The target is a DUF6455 domain-containing protein from Azospirillum, a small, largely helical protein.

Target sequence: MEARVDQIEQRALNMPRMMRRLGVDSEAAYGCGLGLMIARAARRCSQCRTVETCTAWLGRPAADTAHRDFCPNAELFERLAG

The binder is a nanobody, numbered sequentially along the chain shown. It was changed a swap or two at a time, and each mutant was compared with the working design, the best so far.

Starting design: QVQLVESGGGLVQAGGSLRLACIASGRTSFINGMAWFRQAPGKEREFVAAIDLLFGRTYYGESVKGRFTISRDNAKNTVYLQMNRLKPEDTAVYFCAAAYFLLGDYDEEEDFDFWGQGTQVTVSS

Predicted structure:
Amino acid sequence: MEARVDQIEQRALNMPRMMRRLGVDSEAAYGCGLGLMIARAARRCSQCRTVETCTAWLGRPAADTAHRDFCPNAELFERLAG
Amino acid sequence: QVQLVESGGGLVQAGGSLRLACIASGRTSFINGMAWFRQAPGKEREFVAAIDLLFGRTYYGESVKGRFTISRDNAKNTVYLQMNRLKPEDTAVYFCAAAYFLLGDYDEEEDFDFWGQGTQVTVSS
Repeated sequence: MEARVDQIEQRALNMPRMMRRLGVDSEAAYGCGLGLMIARAARRCSQCRTVETCTAWLGRPAADTAHRDFCPNAELFERLAG
Repeated sequence: QVQLVESGGGLVQAGGSLRLACIASGRTSFINGMAWFRQAPGKEREFVAAIDLLFGRTYYGESVKGRFTISRDNAKNTVYLQMNRLKPEDTAVYFCAAAYFLLGDYDEEEDFDFWGQGTQVTVSS
């Protein structure tokens, strides 16, 4: 039985994984003028109420658009993916 | 658990340069922000610089802006502080800090989850 991971720790693991899964290009982000939304993205993930759904989605090998139903940063990450 | 170890401190003449390093070890995959703070004798701990490890954005305190540069080496889980044109007023113990997230209050020590032991920087006139 694995020890339970603190929700804040799991949120912190999930954010870079979501960004990678969705193809976020952090360099292009600053070139697109979305700086304020980028600064707020970490706060949204730190308070995310859908940690378990996000973790499960990241565990599946095939991507779909279900992230739009649970991720507070879905719109931002899609814009940053180009 | 995460451990932060600072290095690179020492004694330097005014106008000189130093480069501090902070090496993170342990369970570092959930660290998405790192920062430097400093504390001079008899003073409160002061924000120096921070870096958002997700987006690469950097932030600086007003007293060091233009002289200090924070950067990272992803391959080594290491964050650096390049300190140029040092002044006696920069004399302090410099602390590395890390957070699960670098939030909008990045200059508040309460928002950092892990801290190093500190390294002494002394700038002589």

Both the structures and the effects on binding came from a structure prediction model's view of the interface; nothing was measured.

In the starting pose, all three binder loops touched the target. In CDR1, Arg27 formed a salt bridge with target Glu9, Phe30 lay against Glu9, Ala12 and Leu13, and the Asn32 side chain hydrogen-bonded to the backbone of Ala12. In CDR2, Leu54 covered Met15, Pro16 and Met19, Phe55 covered Met15, Met19 and Ile38, and Arg57 rested on Tyr30. In CDR3, Tyr100 packed on Ile8, Glu9 and Ala12 and hydrogen-bonded to Glu9. Phe101 filled a pocket lined by Ile8, Arg11, Ala12, Met15, Ala42, Cys45 and Ser46, and Leu103 met Ala42 and Arg43.

## Mutant 1: Phe55His + Phe101Glu

This mutant swapped an aromatic in CDR2 and another in CDR3, and predicted affinity fell sharply. Phe55 had covered Met15, Met19 and Ile38, while Phe101 had sat in its mostly greasy pocket. The model found no dependable placement for either new side chain. A likely reason is that a charged glutamate is a poor substitute for phenylalanine among such residues, though the two swaps were not separated. The starting design remained the working design.

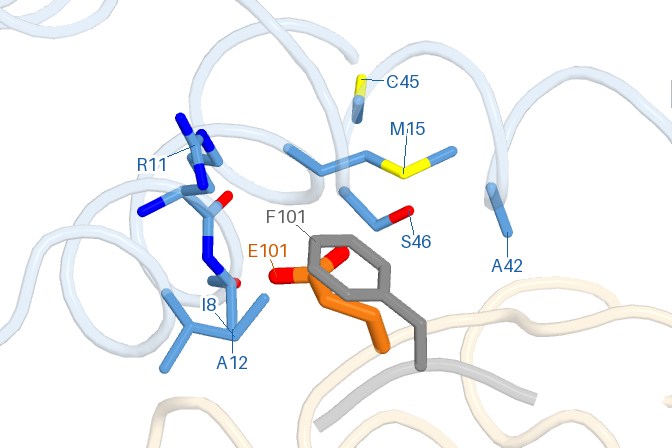
Close-up of Phe101Glu laid onto the earlier pose, with the old side chain gray, the new one orange and target residues, including Ile8, Met15 and Ala42, blue. The close-ups each come from a single predicted structure, whose polar contacts are dashed; a bond that most other predictions lack is treated as absent in the text.

## Mutant 2: Phe30Thr + Leu54Phe

One swap trimmed an aromatic in CDR1 and the other added one in CDR2; together they were predicted to be advantageous. Thr30 kept contact with Glu9 and Leu13 but gave up Ala12. Phe54 left Met15, held Pro16 and Met19, and reached Arg20 and Ser26. Nearby, Phe55 exchanged Met15 for Val24, and Arg57 now touched Gly35. The broader aromatic at 54 may have covered more of the target, but the pair shares the credit. This mutant became the working design.

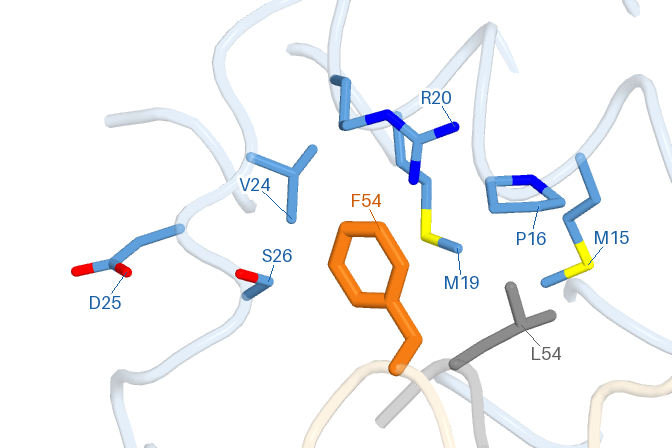
Close-up of Leu54Phe with target residues including Pro16, Met19, Arg20 and Ser26.

## Mutant 3: Phe55Ile + Phe101Leu

Here both aromatics gave way to aliphatic side chains, and the calculation strongly disfavored the result. In the working design, Phe55 touched Met19, Val24, Tyr30 and Ile38, and Phe101 still filled its pocket. Neither replacement was placed with confidence. Isoleucine and leucine are greasy too, so the loss may reflect the missing size and flatness of the aromatic rings. The working design was unchanged.

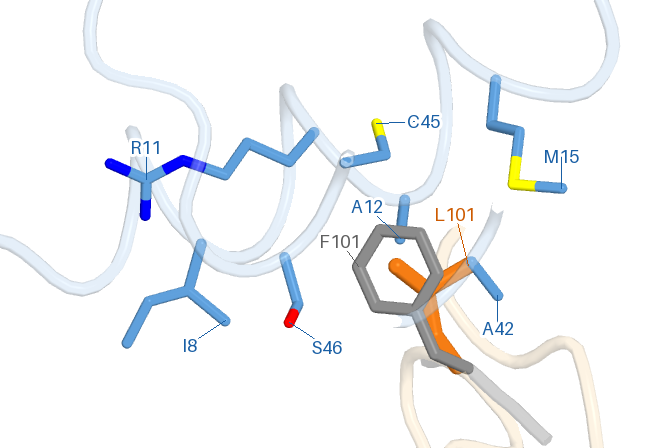
Close-up of Phe101Leu with target residues including Ile8, Ala12, Met15 and Cys45.

## Mutant 4: Asn32Ile + Phe101Val

This mutant, with one swap in CDR1 and one in CDR3, was computed to be highly unfavorable. Asn32 had hydrogen-bonded through its side chain to the backbone of Ala12, which isoleucine cannot do. Valine is also much smaller than the phenylalanine it replaced at 101. Either loss could have contributed, and the model offered no reliable position for the new residues. The working design stood.

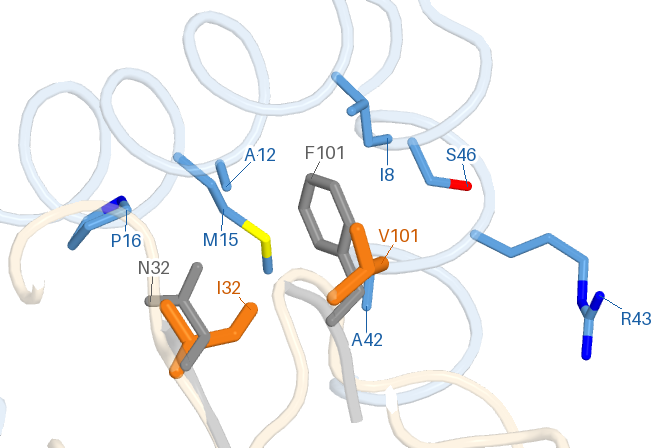
Close-up of Asn32Ile and Phe101Val laid onto the earlier pose, with target residues including Ala12, Met15 and Ala42.

## Mutant 5: Asn32Val + Phe55Met

Another greasy side chain at 32, joined by methionine at 55, was predicted to be severely damaging. Valine, like isoleucine, cannot replace the asparagine side chain's hydrogen bond to Ala12. Methionine is greasy but not aromatic, and it took over from a ring that had touched Met19, Val24, Tyr30 and Ile38. The lost hydrogen bond is a plausible part of the cause, but the new pose was too uncertain to say more. The working design was kept.

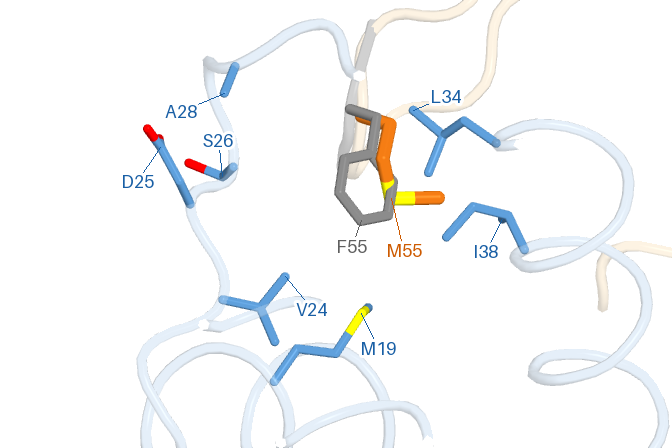
Close-up of Phe55Met laid onto the earlier pose, with target residues including Met19, Val24 and Ile38.

## Mutant 6: Arg57Leu + Asp105Glu

A charged CDR2 residue became greasy, and an acid in CDR3 grew slightly longer; the pair was predicted to boost binding. Arg57 had touched Gly35, whereas Leu57 packed on Leu34. Asp105 had only grazed Arg43, whereas Glu105 lay against Leu36. Phe55 also gained contact with Leu34. Leucine meeting leucine is an easy match to understand, though the gain belongs to the pair. This mutant became the working design.

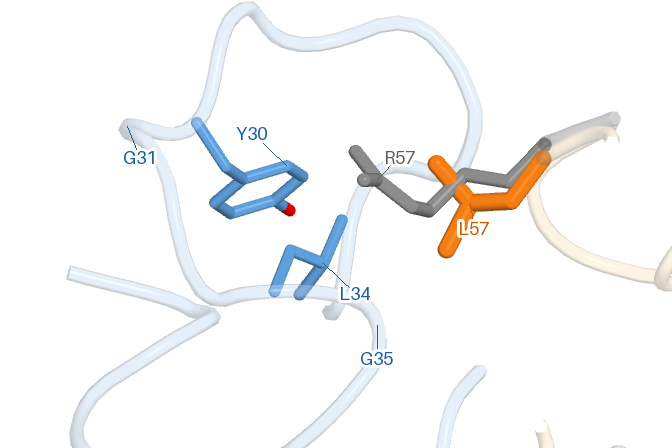
Close-up of Arg57Leu with target residues Tyr30, Gly31, Leu34 and Gly35.

## Mutant 7: Leu57Arg + Leu102Ile

This mutant returned arginine to position 57 and reshaped a greasy CDR3 side chain; predicted affinity dropped by a large margin. Yet the contacts hardly moved. Arg57 still lay on Leu34, and Ile102, like Leu102 before it, only brushed Ala39 and Ala42. Placing a charge against Leu34 may have been costly, but the contacts alone do not explain so big a fall. The working design did not change.

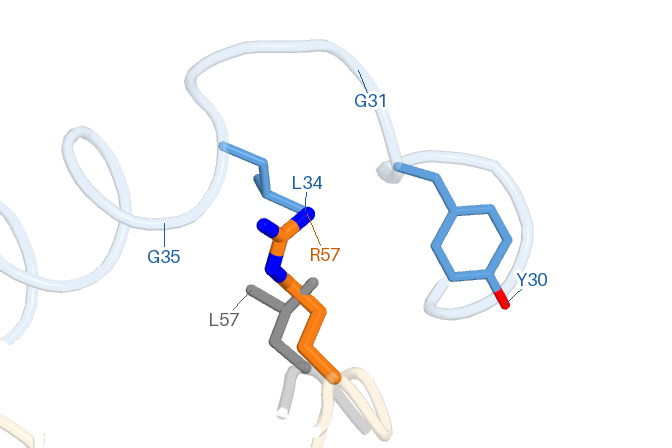
Close-up of Leu57Arg with target residues Tyr30, Gly31, Leu34 and Gly35.

## Mutant 8: Ser29Thr + Tyr100Glu

With a small change in CDR1 and a drastic one in CDR3, this mutant was heavily disfavored by the calculation. Ser29 had made only light contact with Ala12 and Leu13. Tyr100 had done much more, packing on Ile8, Glu9 and Ala12 and hydrogen-bonding to Glu9. A glutamate there would probably be repelled by Glu9, since both carry negative charge. No trustworthy pose emerged, and the working design was retained.

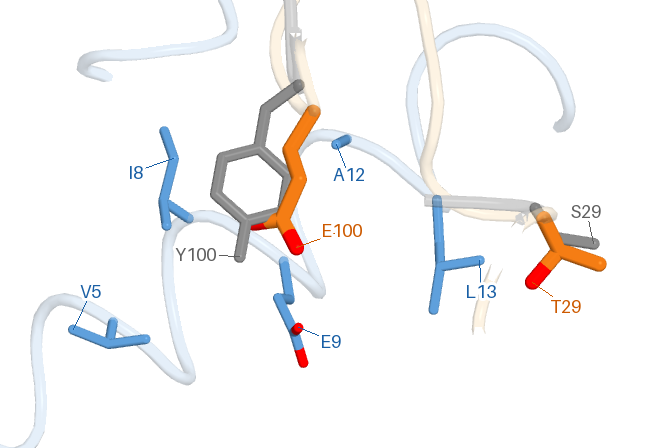
Close-up of Ser29Thr and Tyr100Glu laid onto the earlier pose, with target residues including Ile8, Glu9 and Leu13.

## Mutant 9: Thr30Ile + Tyr106Val

These swaps in CDR1 and CDR3 were predicted to be tolerated, with essentially no change in affinity. Ile30 touched the same two target residues as Thr30, Glu9 and Leu13. Position 106 had no steady contact with the target before or after. The unchanged contacts fit the flat result. With no gain, the working design kept Thr30 and Tyr106.

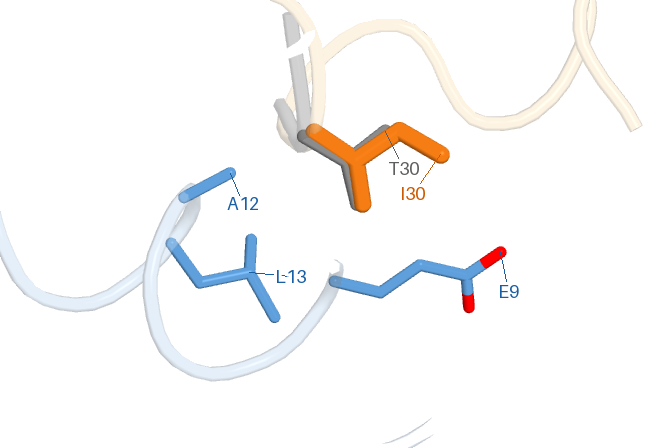
Close-up of Thr30Ile with target residues Glu9, Ala12 and Leu13.

## Mutant 10: Asn32Asp + Phe55Leu

Asparagine became its charged near-twin, and phenylalanine became leucine; binding was predicted to diminish greatly. Asn32 had been bonded to the Ala12 backbone, and Phe55 now spanned Met19, Val24, Ser26, Tyr30, Leu34 and Ile38. Leucine is smaller and lacks a ring, so it may not have covered that broad surface. The effect of the added charge at 32 cannot be separated out, and neither side chain was placed reliably. The working design carried on.

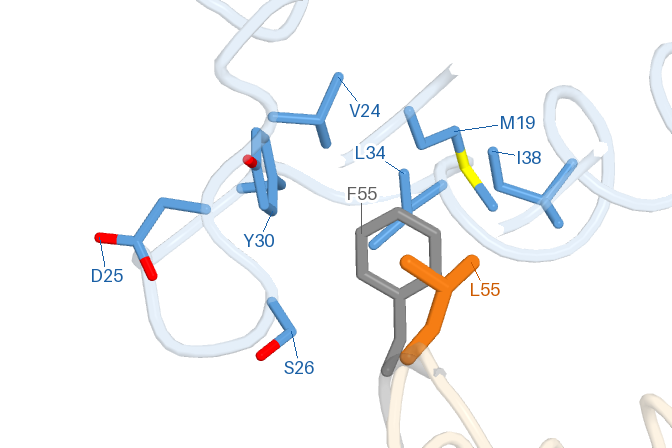
Close-up of Phe55Leu laid onto the earlier pose, with target residues including Met19, Tyr30, Leu34 and Ile38.

## Mutant 11: Arg27Asn + Tyr59Pro

This mutant removed a charge from CDR1 and put a proline into CDR2, and it was computed to be strongly unfavorable. Arg27 had held Glu9 in a salt bridge; neutral Asn27 only skimmed it. Tyr59 had lightly touched Gly35, and Pro59 made no steady contact. Loss of the charge pairing is the clearest candidate for the drop, though proline may also have played a part. The working design was left as it was.

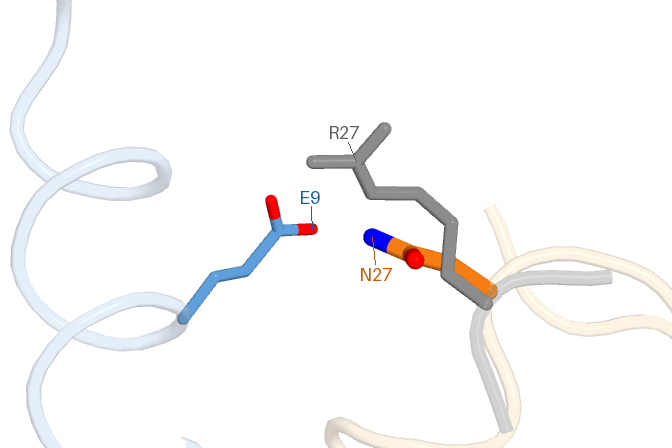
Close-up of Arg27Asn with target residue Glu9.

## Mutant 12: Phe54Tyr + Gly104Arg

One swap added a hydroxyl in CDR2 and the other a positive charge in CDR3; predicted affinity stayed about level. Tyr54 kept all the contacts of Phe54, on Pro16, Met19, Arg20 and Ser26, and its side chain added a hydrogen bond to the backbone of Val24. Glu105 also gained contacts with Gly35 and Leu36. However, Arg104 sat close to the target's Arg43, and repulsion between like charges may have offset the gains. The working design was not replaced.

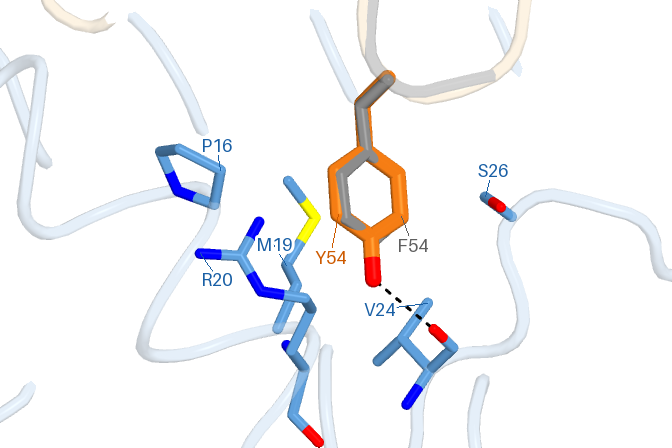
Close-up of Phe54Tyr with target residues Pro16, Met19, Arg20, Val24 and Ser26.

## Mutant 13: Ser29Asp + Thr30Tyr

Two neighbors in CDR1 were swapped, one for an acid and one for a large aromatic, and the pair was predicted to be very damaging. Asp29 pressed on Leu13, while Tyr30 kept Thr30's contacts with Glu9 and Leu13. Farther away, Phe55 lost Tyr30 of the target, and Leu103 lost Ala42 and Arg43. A charged side chain against Leu13 is a poor match and may have contributed. The earlier working design remained in place.

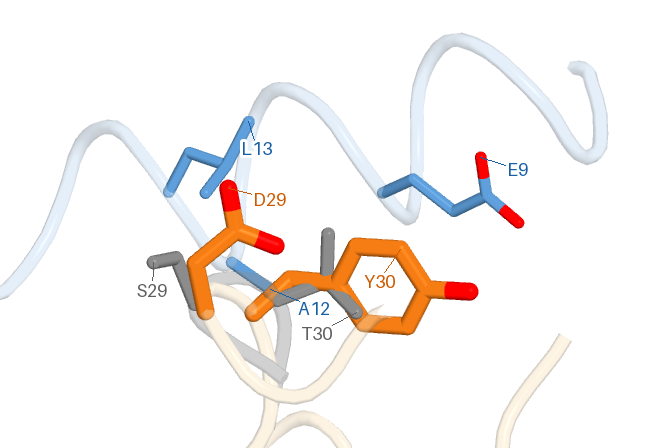
Close-up of Ser29Asp and Thr30Tyr with target residues Glu9, Ala12 and Leu13.

## Mutant 14: Thr30Phe + Phe54Leu

This mutant restored the starting residues at both positions, now alongside Leu57 and Glu105, and predicted affinity fell steeply. Phe30 regained Ala12 while keeping Glu9 and Leu13. Leu54 returned to Met15, Pro16 and Met19 and gave up Arg20 and Ser26. The smaller side chain at 54 may explain part of the loss, and the result agrees with the earlier gain from the opposite pair. The working design was untouched.

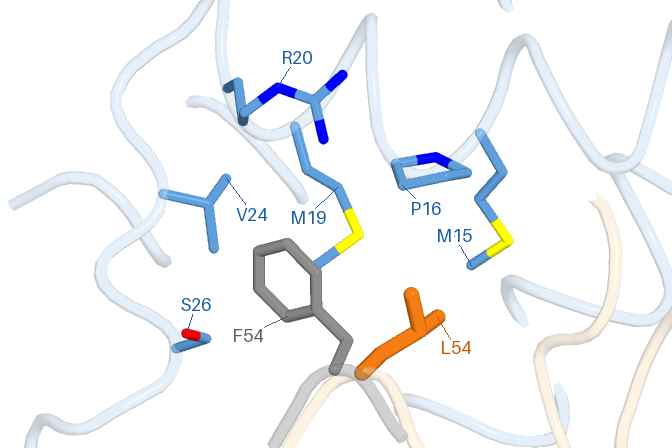
Close-up of Phe54Leu with target residues including Met15, Pro16, Met19, Arg20 and Ser26.

## Mutant 15: Phe54Ser + Phe55Met

Both neighboring CDR2 aromatics were replaced, and the calculation came out firmly against the change. Ser54 merely grazed Met19, having lost Pro16, Arg20 and Ser26. Met55 kept Met19, Val24, Ser26 and Ile38 but lost Tyr30 and Leu34. Serine is probably too small and polar to cover what phenylalanine had covered. The working design held.

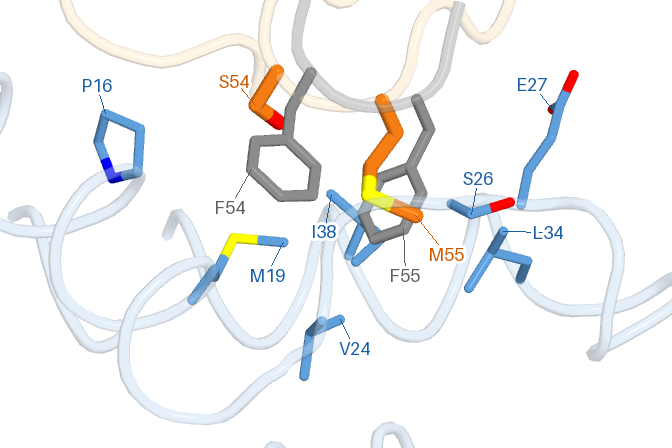
Close-up of Phe54Ser and Phe55Met with target residues including Pro16, Met19, Val24 and Leu34.

## Mutant 16: Phe54Asn + Phe55Asp

The same two aromatics gave way to polar and charged side chains, and this was predicted to diminish binding severely. Phe54 and Phe55 had together covered Pro16, Met19, Val24, Leu34 and Ile38, among others. Asparagine and aspartate are poorly suited to so greasy a surface, which probably explains why no secure pose was found. The working design was again carried forward.

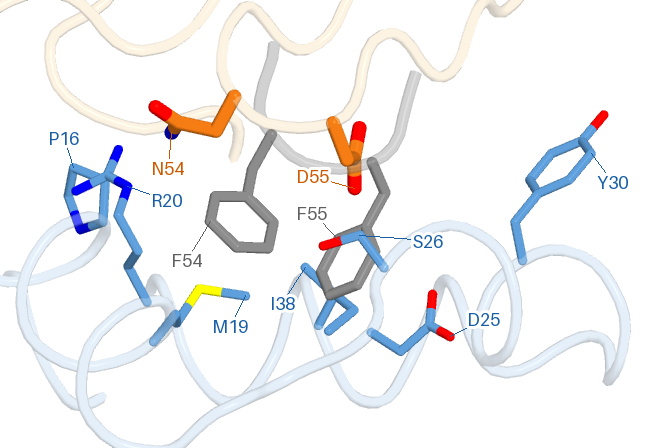
Close-up of Phe54Asn and Phe55Asp laid onto the earlier pose, with target residues including Pro16, Met19, Tyr30 and Ile38.

## The best design

The best design was the one from Mutant 6, carrying Phe30Thr, Leu54Phe, Arg57Leu and Asp105Glu. Its predicted affinity was far above that of the starting design, and its modelled interface was confident.

Final design: QVQLVESGGGLVQAGGSLRLACIASGRTSTINGMAWFRQAPGKEREFVAAIDLFFGLTYYGESVKGRFTISRDNAKNTVYLQMNRLKPEDTAVYFCAAAYFLLGEYDEEEDFDFWGQGTQVTVSS

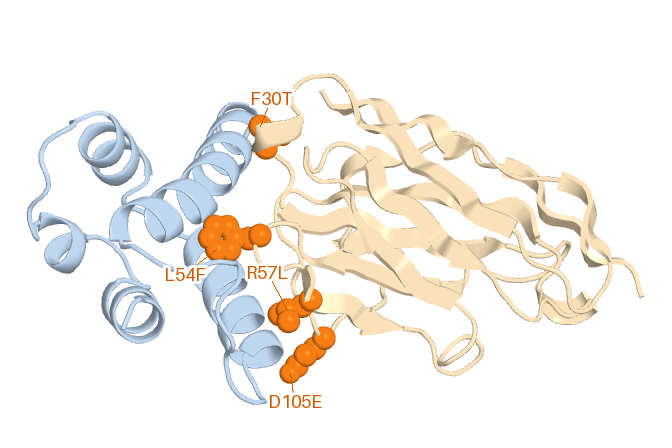
The whole final complex, with the target pale blue, the binder pale orange and the side chains that differ from the start shown as orange spheres.

## What this target wants from a binder

The predictions favor a greasy, aromatic center flanked by a few precise polar contacts. Phenylalanine at 55 and 101 covers the target's greasy helical surface, and every mutant that replaced either one fared far worse. Those swaps always came in pairs, so the cost of each is unknown. At 54, a large aromatic is favored: phenylalanine arrived with a gain and tyrosine was tolerated, while leucine, serine and asparagine all appeared in losing pairs.

Around that center, the predictions favor Arg27 to pair with Glu9, Asn32 to hydrogen-bond to the Ala12 backbone, and Tyr100 to pack beside Glu9. Negative charge facing Glu9 is best avoided. At 30, threonine or isoleucine appears sufficient, while phenylalanine and tyrosine occurred only in losing pairs once threonine was in place. Leucine at 57 and glutamate at 105 are favored together, and their separate shares remain open. Leu103 also touches the target but was never varied, so its importance is untested.